Minibinder design against a Ricin B lectin domain-containing protein

The target was a Ricin B lectin domain-containing protein from Aspergillaceae.

Target sequence: MKVSAMLSLLAMHSCQALAQYLEGTYAVASAGTELYLADASGTITFKEGDPQAWFFIEADIDQYAIVNNGTNQYINCGSEEGAICSTSATAQLFLINNISGDIYTFQDPGSELLLHRNSNNQLDLSPPTPTNDESFQLTQI

Starting binder sequence: QEEEEEESEEFEESRKILRKEKRKFYKFFRELKEEGKLTDKDEEIRKIIRDAFLEIAKKGQNNTNFKEYLKDFEDIIKETYKKIKEILQ

Backbone model:
Amino acid sequence: MKVSAMLSLLAMHSCQALAQYLEGTYAVASAGTELYLADASGTITFKEGDPQAWFFIEADIDQYAIVNNGTNQYINCGSEEGAICSTSATAQLFLINNISGDIYTFQDPGSELLLHRNSNNQLDLSPPTPTNDESFQLTQI
Amino acid sequence: QEEEEEESEEFEESRKILRKEKRKFYKFFRELKEEGKLTDKDEEIRKIIRDAFLEIAKKGQNNTNFKEYLKDFEDIIKETYKKIKEILQ
Repeated sequence: MKVSAMLSLLAMHSCQALAQYLEGTYAVASAGTELYLADASGTITFKEGDPQAWFFIEADIDQYAIVNNGTNQYINCGSEEGAICSTSATAQLFLINNISGDIYTFQDPGSELLLHRNSNNQLDLSPPTPTNDESFQLTQI
Repeated sequence: QEEEEEESEEFEESRKILRKEKRKFYKFFRELKEEGKLTDKDEEIRKIIRDAFLEIAKKGQNNTNFKEYLKDFEDIIKETYKKIKEILQ
């Protein structure tokens, strides 16, 4: 197989992820809003106000664990559509994709579902759609 | 202010070094998988690698001494290689 053919496959799917290095601490906003991701006693919600710090750790190729800095607990959503995410001692890894600038999507690789802000402002998993409620703006802190 | 900017630059550089070393390590793991050497041990080894890099990242989160952080990183990586070799024997 020619190297150029392999590079084309990587460019289509994983080149964005390979070019992205997100390890660090961020405020996470639902794109186009001032609603920030927050751990509210184990339930992960979006709220206005002082944003909480989330630490992003690359722990597999192009996949990240997301940790609340205050609680040292990982985001874990399981793999079912509509499952409400919570904080857990067990990490779940998410494949990142850069949409534009500091805007990202986060995909559970096994289910292919995306992190999503639902109608109750809770973090859950949802099928991919071209909507802002599956996109998040990361601001380094 | 100037001192704070220098520390930020050092930690950014350490994260680039860490990313590079992580990618070398994942390349090693991927090569073993492609050669069929990881058959029924794939998940066990993946967990060991995940735990090692989670530990490294947490040690670096508020670290103010870049040299000590790199030493810890190297020690964890060496131990991780040792664990993987023992599993594959």

All structures and binding effects here came from computation, not measurement.

Round 1. Our calculations indicated that the binder replacement Lys22→Arg disfavored complex formation relative to the starting design, the first reference. Lys22, on helix 1, had formed a salt bridge with target Glu23 and a hydrogen bond to the target's Glu58 backbone. Arginine kept the charge but yielded no reliable pose, suggesting that shape also mattered.

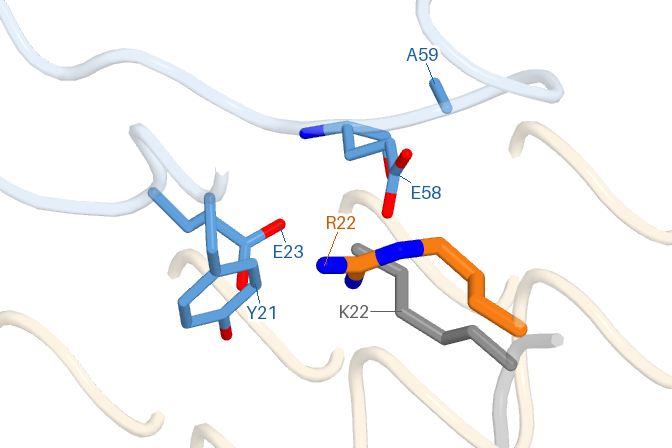
Lys22→Arg overlaid on the earlier pose, with the old side chain gray, the new one orange, and target Tyr21, Glu23, Glu58 and Ala59 blue. The close-ups each come from a single predicted structure, whose polar contacts are dashed; the text goes by what most predictions agree on, which may be fewer bonds.

Round 2. Lys22→Val was predicted to render the binder less potent than the reference. The variant could not be placed confidently, plausibly because short, nonpolar valine could supply neither of lysine's polar bonds.

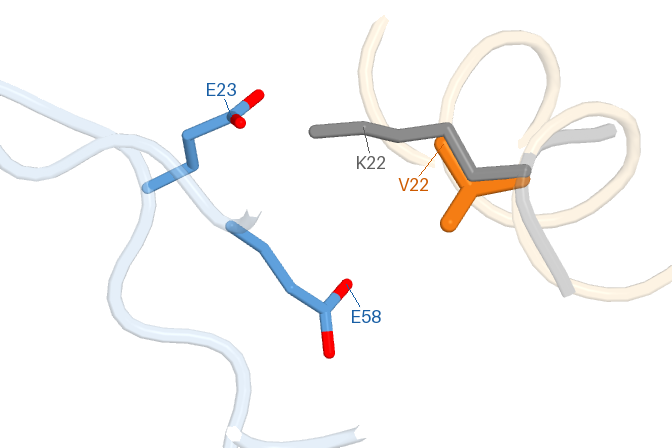
Lys22→Val overlaid on the earlier pose, near target Glu23 and Glu58.

Round 3. The Ala57→Gln variant performed worse than the reference in the model. Binder Ala57, on helix 2, had rested against target strand residues Phe55 and Ile57. No dependable pose emerged, perhaps because glutamine was too large and polar for that hydrophobic patch.

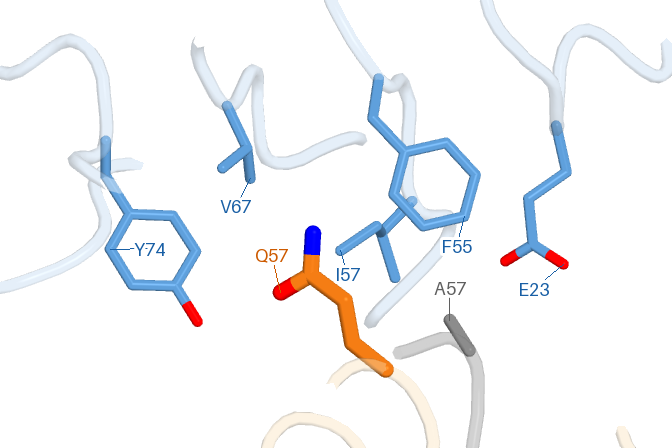
Ala57→Gln overlaid on the earlier pose, near target Phe55 and Ile57.

Round 4. With Gln61→Lys in place, predicted binding stayed level. On helix 2, lysine retained glutamine's contact with target Phe55 and hydrogen bond to Asn69, and added a bond to Asn72. This brought no evident advantage, and the binder kept Gln61.

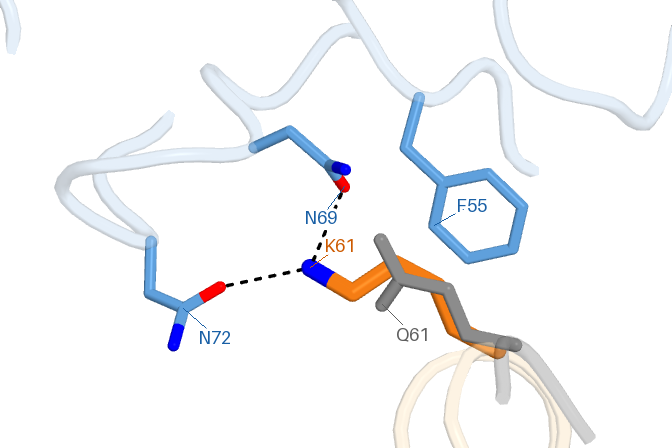
Gln61→Lys beside target Phe55, Asn69 and Asn72.

Round 5. The binder bearing Tyr26→Lys was expected to engage the target less tightly than the reference. Tyr26, on helix 1, had lain against target Ala59, Asp60 and Ile61, hydrogen-bonding to the backbone of the first two. Lysine left the pose uncertain; a charge complementary to Asp60 apparently could not replace those contacts.

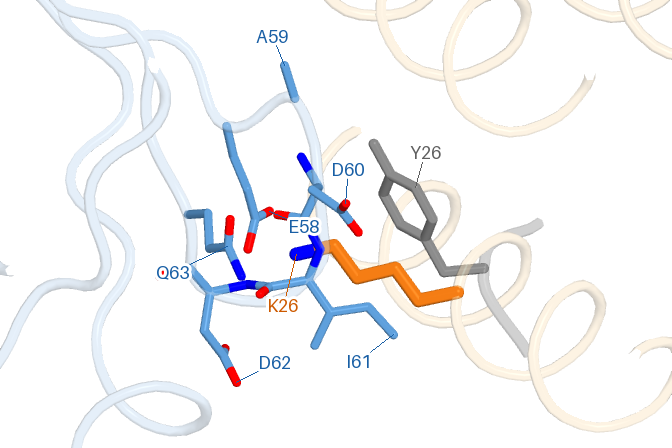
Tyr26→Lys overlaid on the earlier pose, near target Ala59, Asp60 and Ile61.

Round 6. Computed against the reference, Tyr26→Met came out positive for binding. Methionine lost the hydrogen bonds but covered the same three target residues, while binder Lys27 gained contact with target Ile61, and binder Phe53 with target Ala59. A flexible, nonpolar side chain may have let the surfaces fit better. This became the reference.

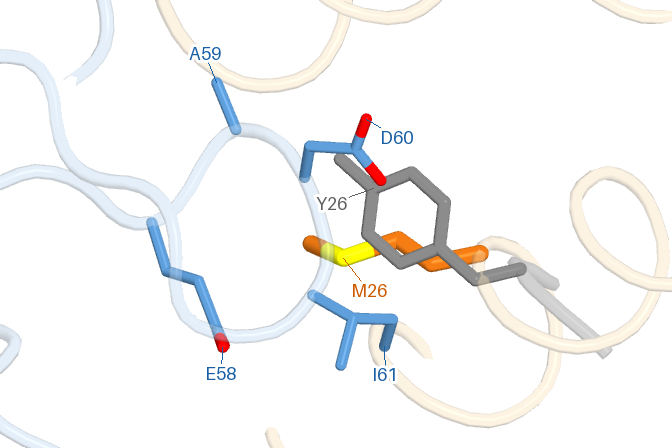
Tyr26→Met beside target Ala59, Asp60 and Ile61.

Round 7. Calculations indicated that Lys58→Phe disfavored complex formation. In the reference, Lys58 on helix 2 had only grazed target Phe55, Ile57, Val67, Asn72 and Tyr74. Phenylalanine settled against Phe55 and Val67, a seemingly suitable match, so the contacts did not explain the loss.

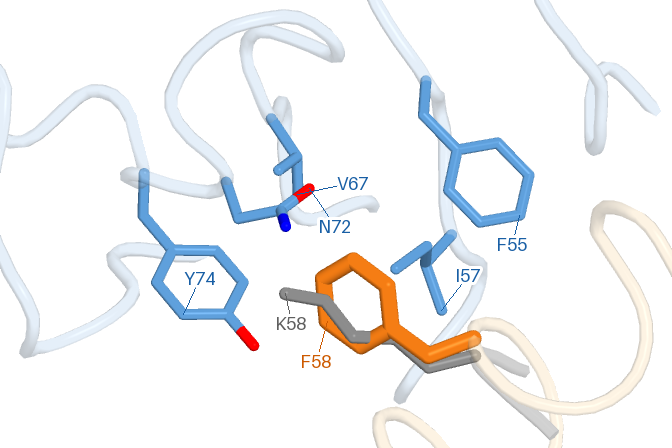
Lys58→Phe among target Phe55, Ile57, Val67, Asn72 and Tyr74.

Round 8. Ala57→Gly rendered the modelled binder more potent than the reference. Glycine only brushed target Phe55 and Ile57, but binder Leu54 gained contact with target Ala91, and binder Lys58 a hydrogen bond to the target's Asn72 backbone. Although glycine usually costs helix stability, removing the methyl group may have let its neighbors approach more closely. The replacement was carried forward.

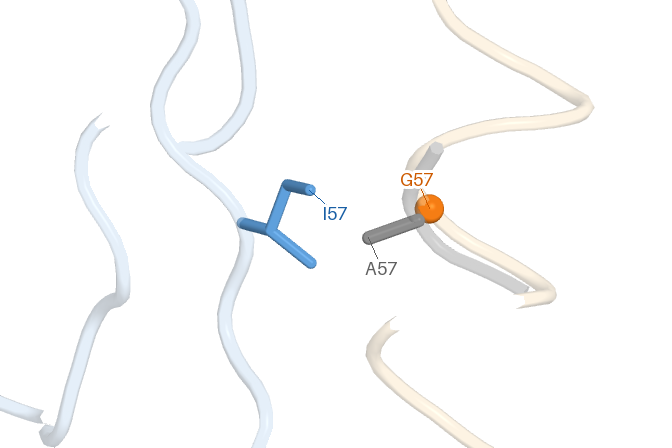
Ala57→Gly beside target Ile57, with the old binder overlaid on the new pose.

Round 9. Tried again, now beside Gly57, Lys58→Phe performed on par with the reference in the model. The ring kept lysine's contacts with target Val67 and Tyr74 and also met Ile57 and Asn72, but the backbone hydrogen bond disappeared, as did binder Leu54's contact with target Ala91. Gains and losses may have cancelled, and Lys58 stayed.

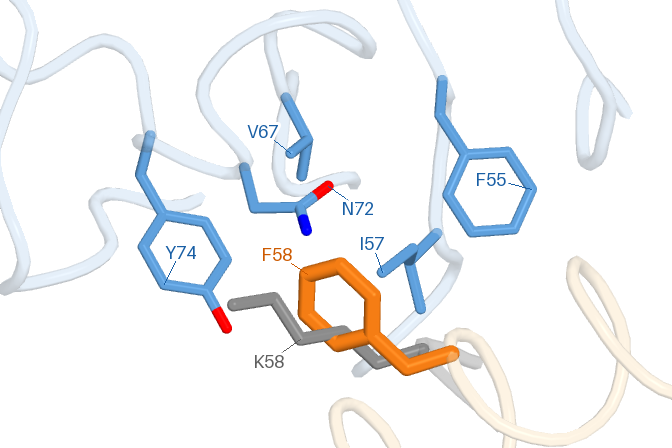
Lys58→Phe beside target Ile57, Val67, Asn72 and Tyr74.

Round 10. With Arg15→Lys in place, computed binding held about steady. Arg15, on helix 1, had only skimmed target Glu23 and Phe55, so there was probably little to lose. Lysine made no lasting contact, the pose shifted, and binder Lys58 reached target Ile57. The reference stood.

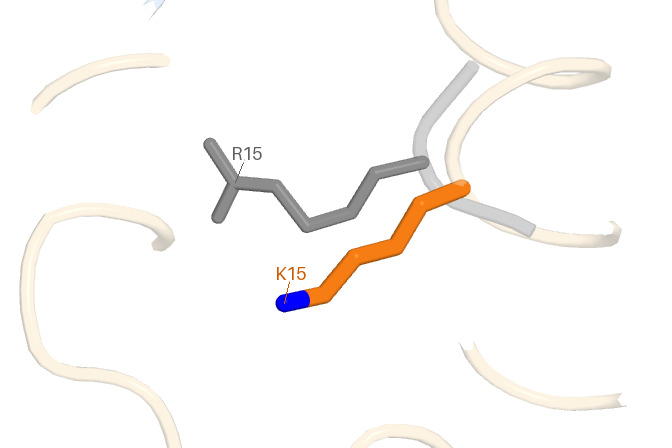
Arg15→Lys with the old binder overlaid on the new pose and no target residue near enough to draw.

Round 11. The binder bearing Glu74→Leu was predicted to engage the target about as tightly as the reference. Neither side chain at this helix 3 position touched the target consistently, which likely explained the indifference. The replacement was not kept.

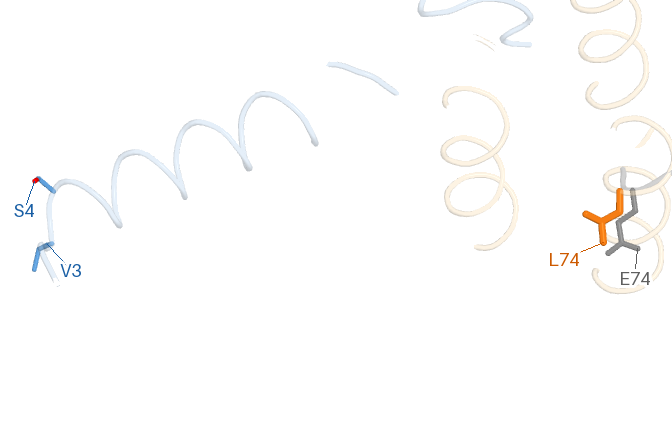
Glu74→Leu with target Val3 and Ser4.

Round 12. The computed outcome of Ile17→Ser was flat for binding. Ile17, on helix 1, had touched target Leu7 and Leu10, whereas serine held no stable contact. That hydrophobic packing apparently contributed little, and the reference was unchanged.

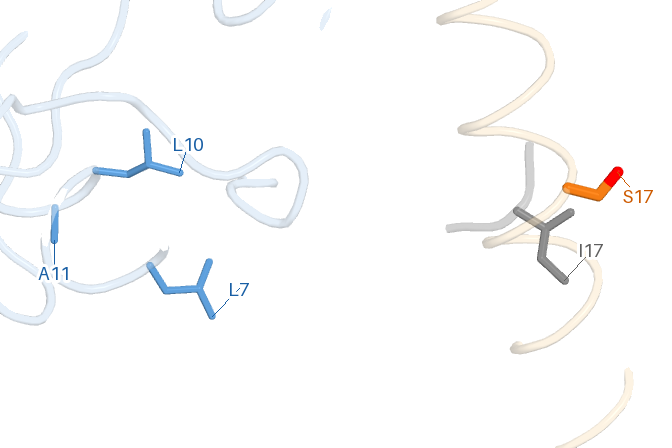
Ile17→Ser near target Leu7, Leu10 and Ala11.

Round 13. Our calculations indicated that Arg19→Phe was neutral toward complex formation. Arg19, on helix 1, had leaned on target Tyr21 and formed a salt bridge with Glu58. Phenylalanine contacted target Tyr21 and Leu18, perhaps offsetting the lost bridge with nonpolar packing. Arg19 was retained.

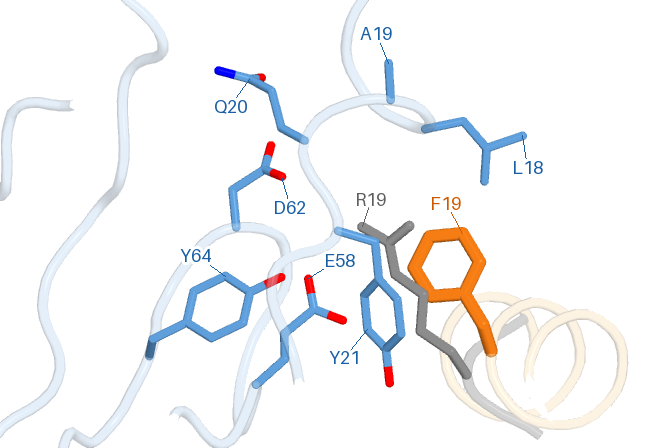
Arg19→Phe near target Leu18, Tyr21 and Glu58.

Round 14. Arg46→Tyr was expected to make the binder less potent than the reference. On helix 2, arginine's salt bridge with target Asp60 gave way to a hydrogen bond. The pose moved, binder Leu54 left target Ala91, and binder Asn62 bonded to target Asn72. The new bonds seemingly did not repay the lost charge pairing and packing.

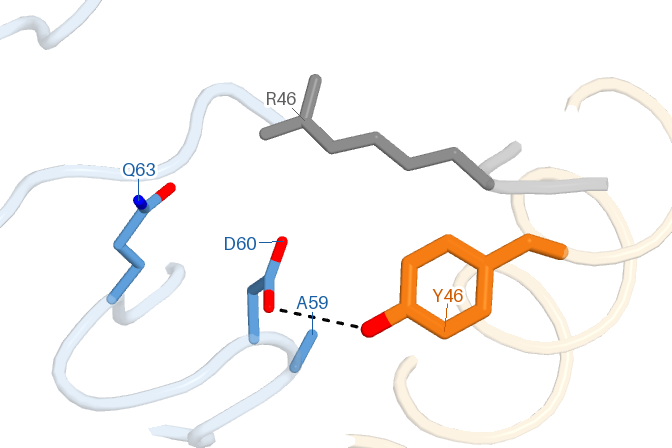
Arg46→Tyr beside target Ala59, Asp60 and Gln63.

Round 15. The Arg50→Met variant was predicted to perform better than the reference. Arg50, on helix 2, had contacted only target Leu93; methionine nestled among target Ala59, Tyr74, Ala91 and Leu93, and its backbone hydrogen-bonded to Tyr74. This largely nonpolar patch probably suited an uncharged side chain. As the pose shifted, binder Arg15, Leu54 and Lys58 gained contacts with target Tyr21, Val67 and Asn69, respectively. Binder Met26 and Arg30 left target Ile61, and Leu54 left target Ala59. This became the reference.

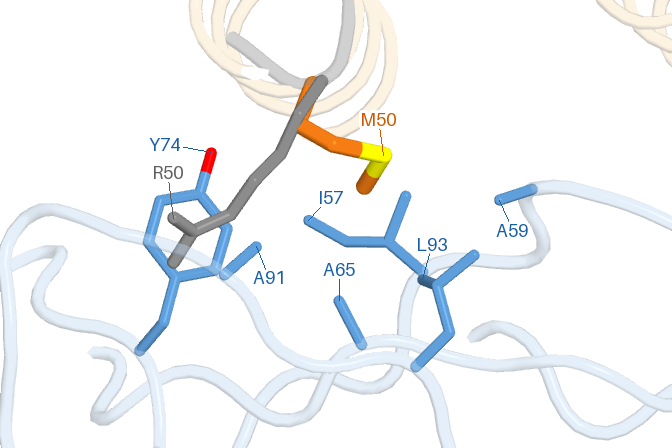
Arg50→Met among target Ala59, Tyr74, Ala91 and Leu93, with the old binder overlaid on the new pose.

Round 16. With Arg19→Lys in place, predicted binding fell. Arginine had hydrogen-bonded to the target's Gln20 backbone, paired with Glu58 and rested on Tyr21; lysine kept only the last contact. The pose changed, and binder Met50 lost its bond to target Tyr74. Charge alone seemed insufficient without arginine's reach and multiple hydrogen-bond donors.

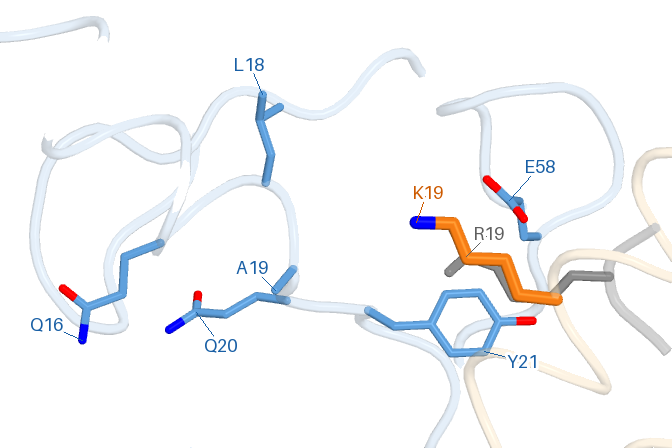
Arg19→Lys near target Gln20, Tyr21 and Glu58.

Round 17. The binder bearing Lys22→Arg, revisited on the current reference, engaged the target less tightly in the model. This time arginine reproduced both the salt bridge with target Glu23 and the bond to the Glu58 backbone, so the contacts left the decline unexplained.

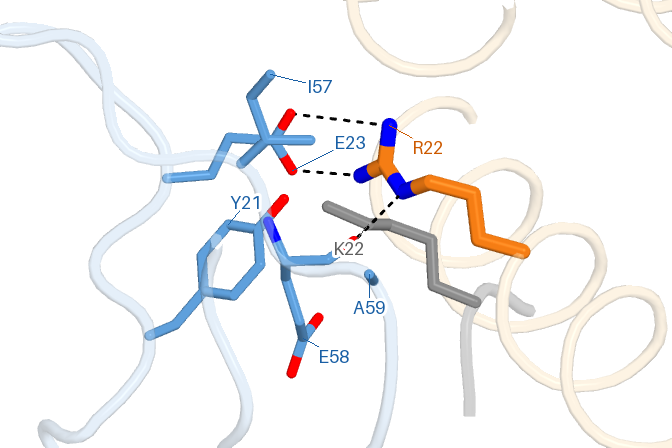
Lys22→Arg beside target Glu23 and Glu58.

Round 18. Computed against the reference, Arg19→Asp was negative for binding. Aspartate exchanged arginine's contacts for a hydrogen bond to target Tyr21, and in the altered pose binder Arg15 no longer lay against that tyrosine. A short acidic side chain near target Glu58 plausibly turned attraction into repulsion.

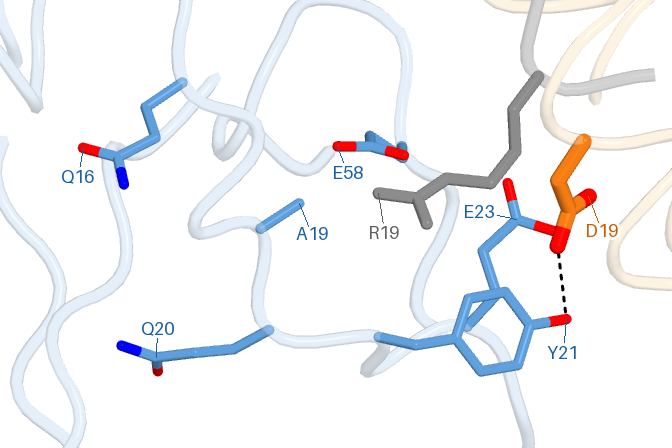
Arg19→Asp near target Gln20, Tyr21, Glu23 and Glu58.

The best design was the reference from round 15, combining Tyr26→Met, Ala57→Gly and Arg50→Met. It was predicted to bind far better than the starting design, with a confidently modelled interface.

Final binder sequence: QEEEEEESEEFEESRKILRKEKRKFMKFFRELKEEGKLTDKDEEIRKIIMDAFLEIGKKGQNNTNFKEYLKDFEDIIKETYKKIKEILQ

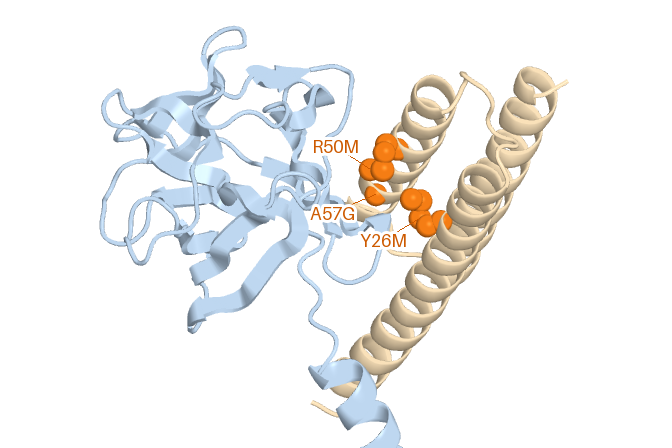
The final complex, with the target pale blue, the binder pale orange and side chains differing from the start as orange spheres.

Overall, the predictions favored a basic helix 1 facing the target's acidic residues: binder Lys22 paired with target Glu23, Arg19 with Glu58, and the untested Arg30 with Asp60. Position 22 preferred lysine to arginine or valine. Position 19 preferred arginine to lysine or aspartate, although phenylalanine had matched it before Met50 was introduced. At position 26, beside target Asp60, methionine beat tyrosine, while lysine did worse.

On helix 2, the predictions favored nonpolar packing with little bulk at position 57: Met50 among target Ala59, Tyr74, Ala91 and Leu93, Leu54 on target Phe55, Ile57 and Val67, and glycine rather than alanine or glutamine at 57. Binder Asp51, Lys58 and Gln61 supplied surrounding hydrogen bonds. The predictions argued against tyrosine at binder position 46, and showed no gain from phenylalanine at 58 or from the replacements tried at 15, 17, 61 and 74.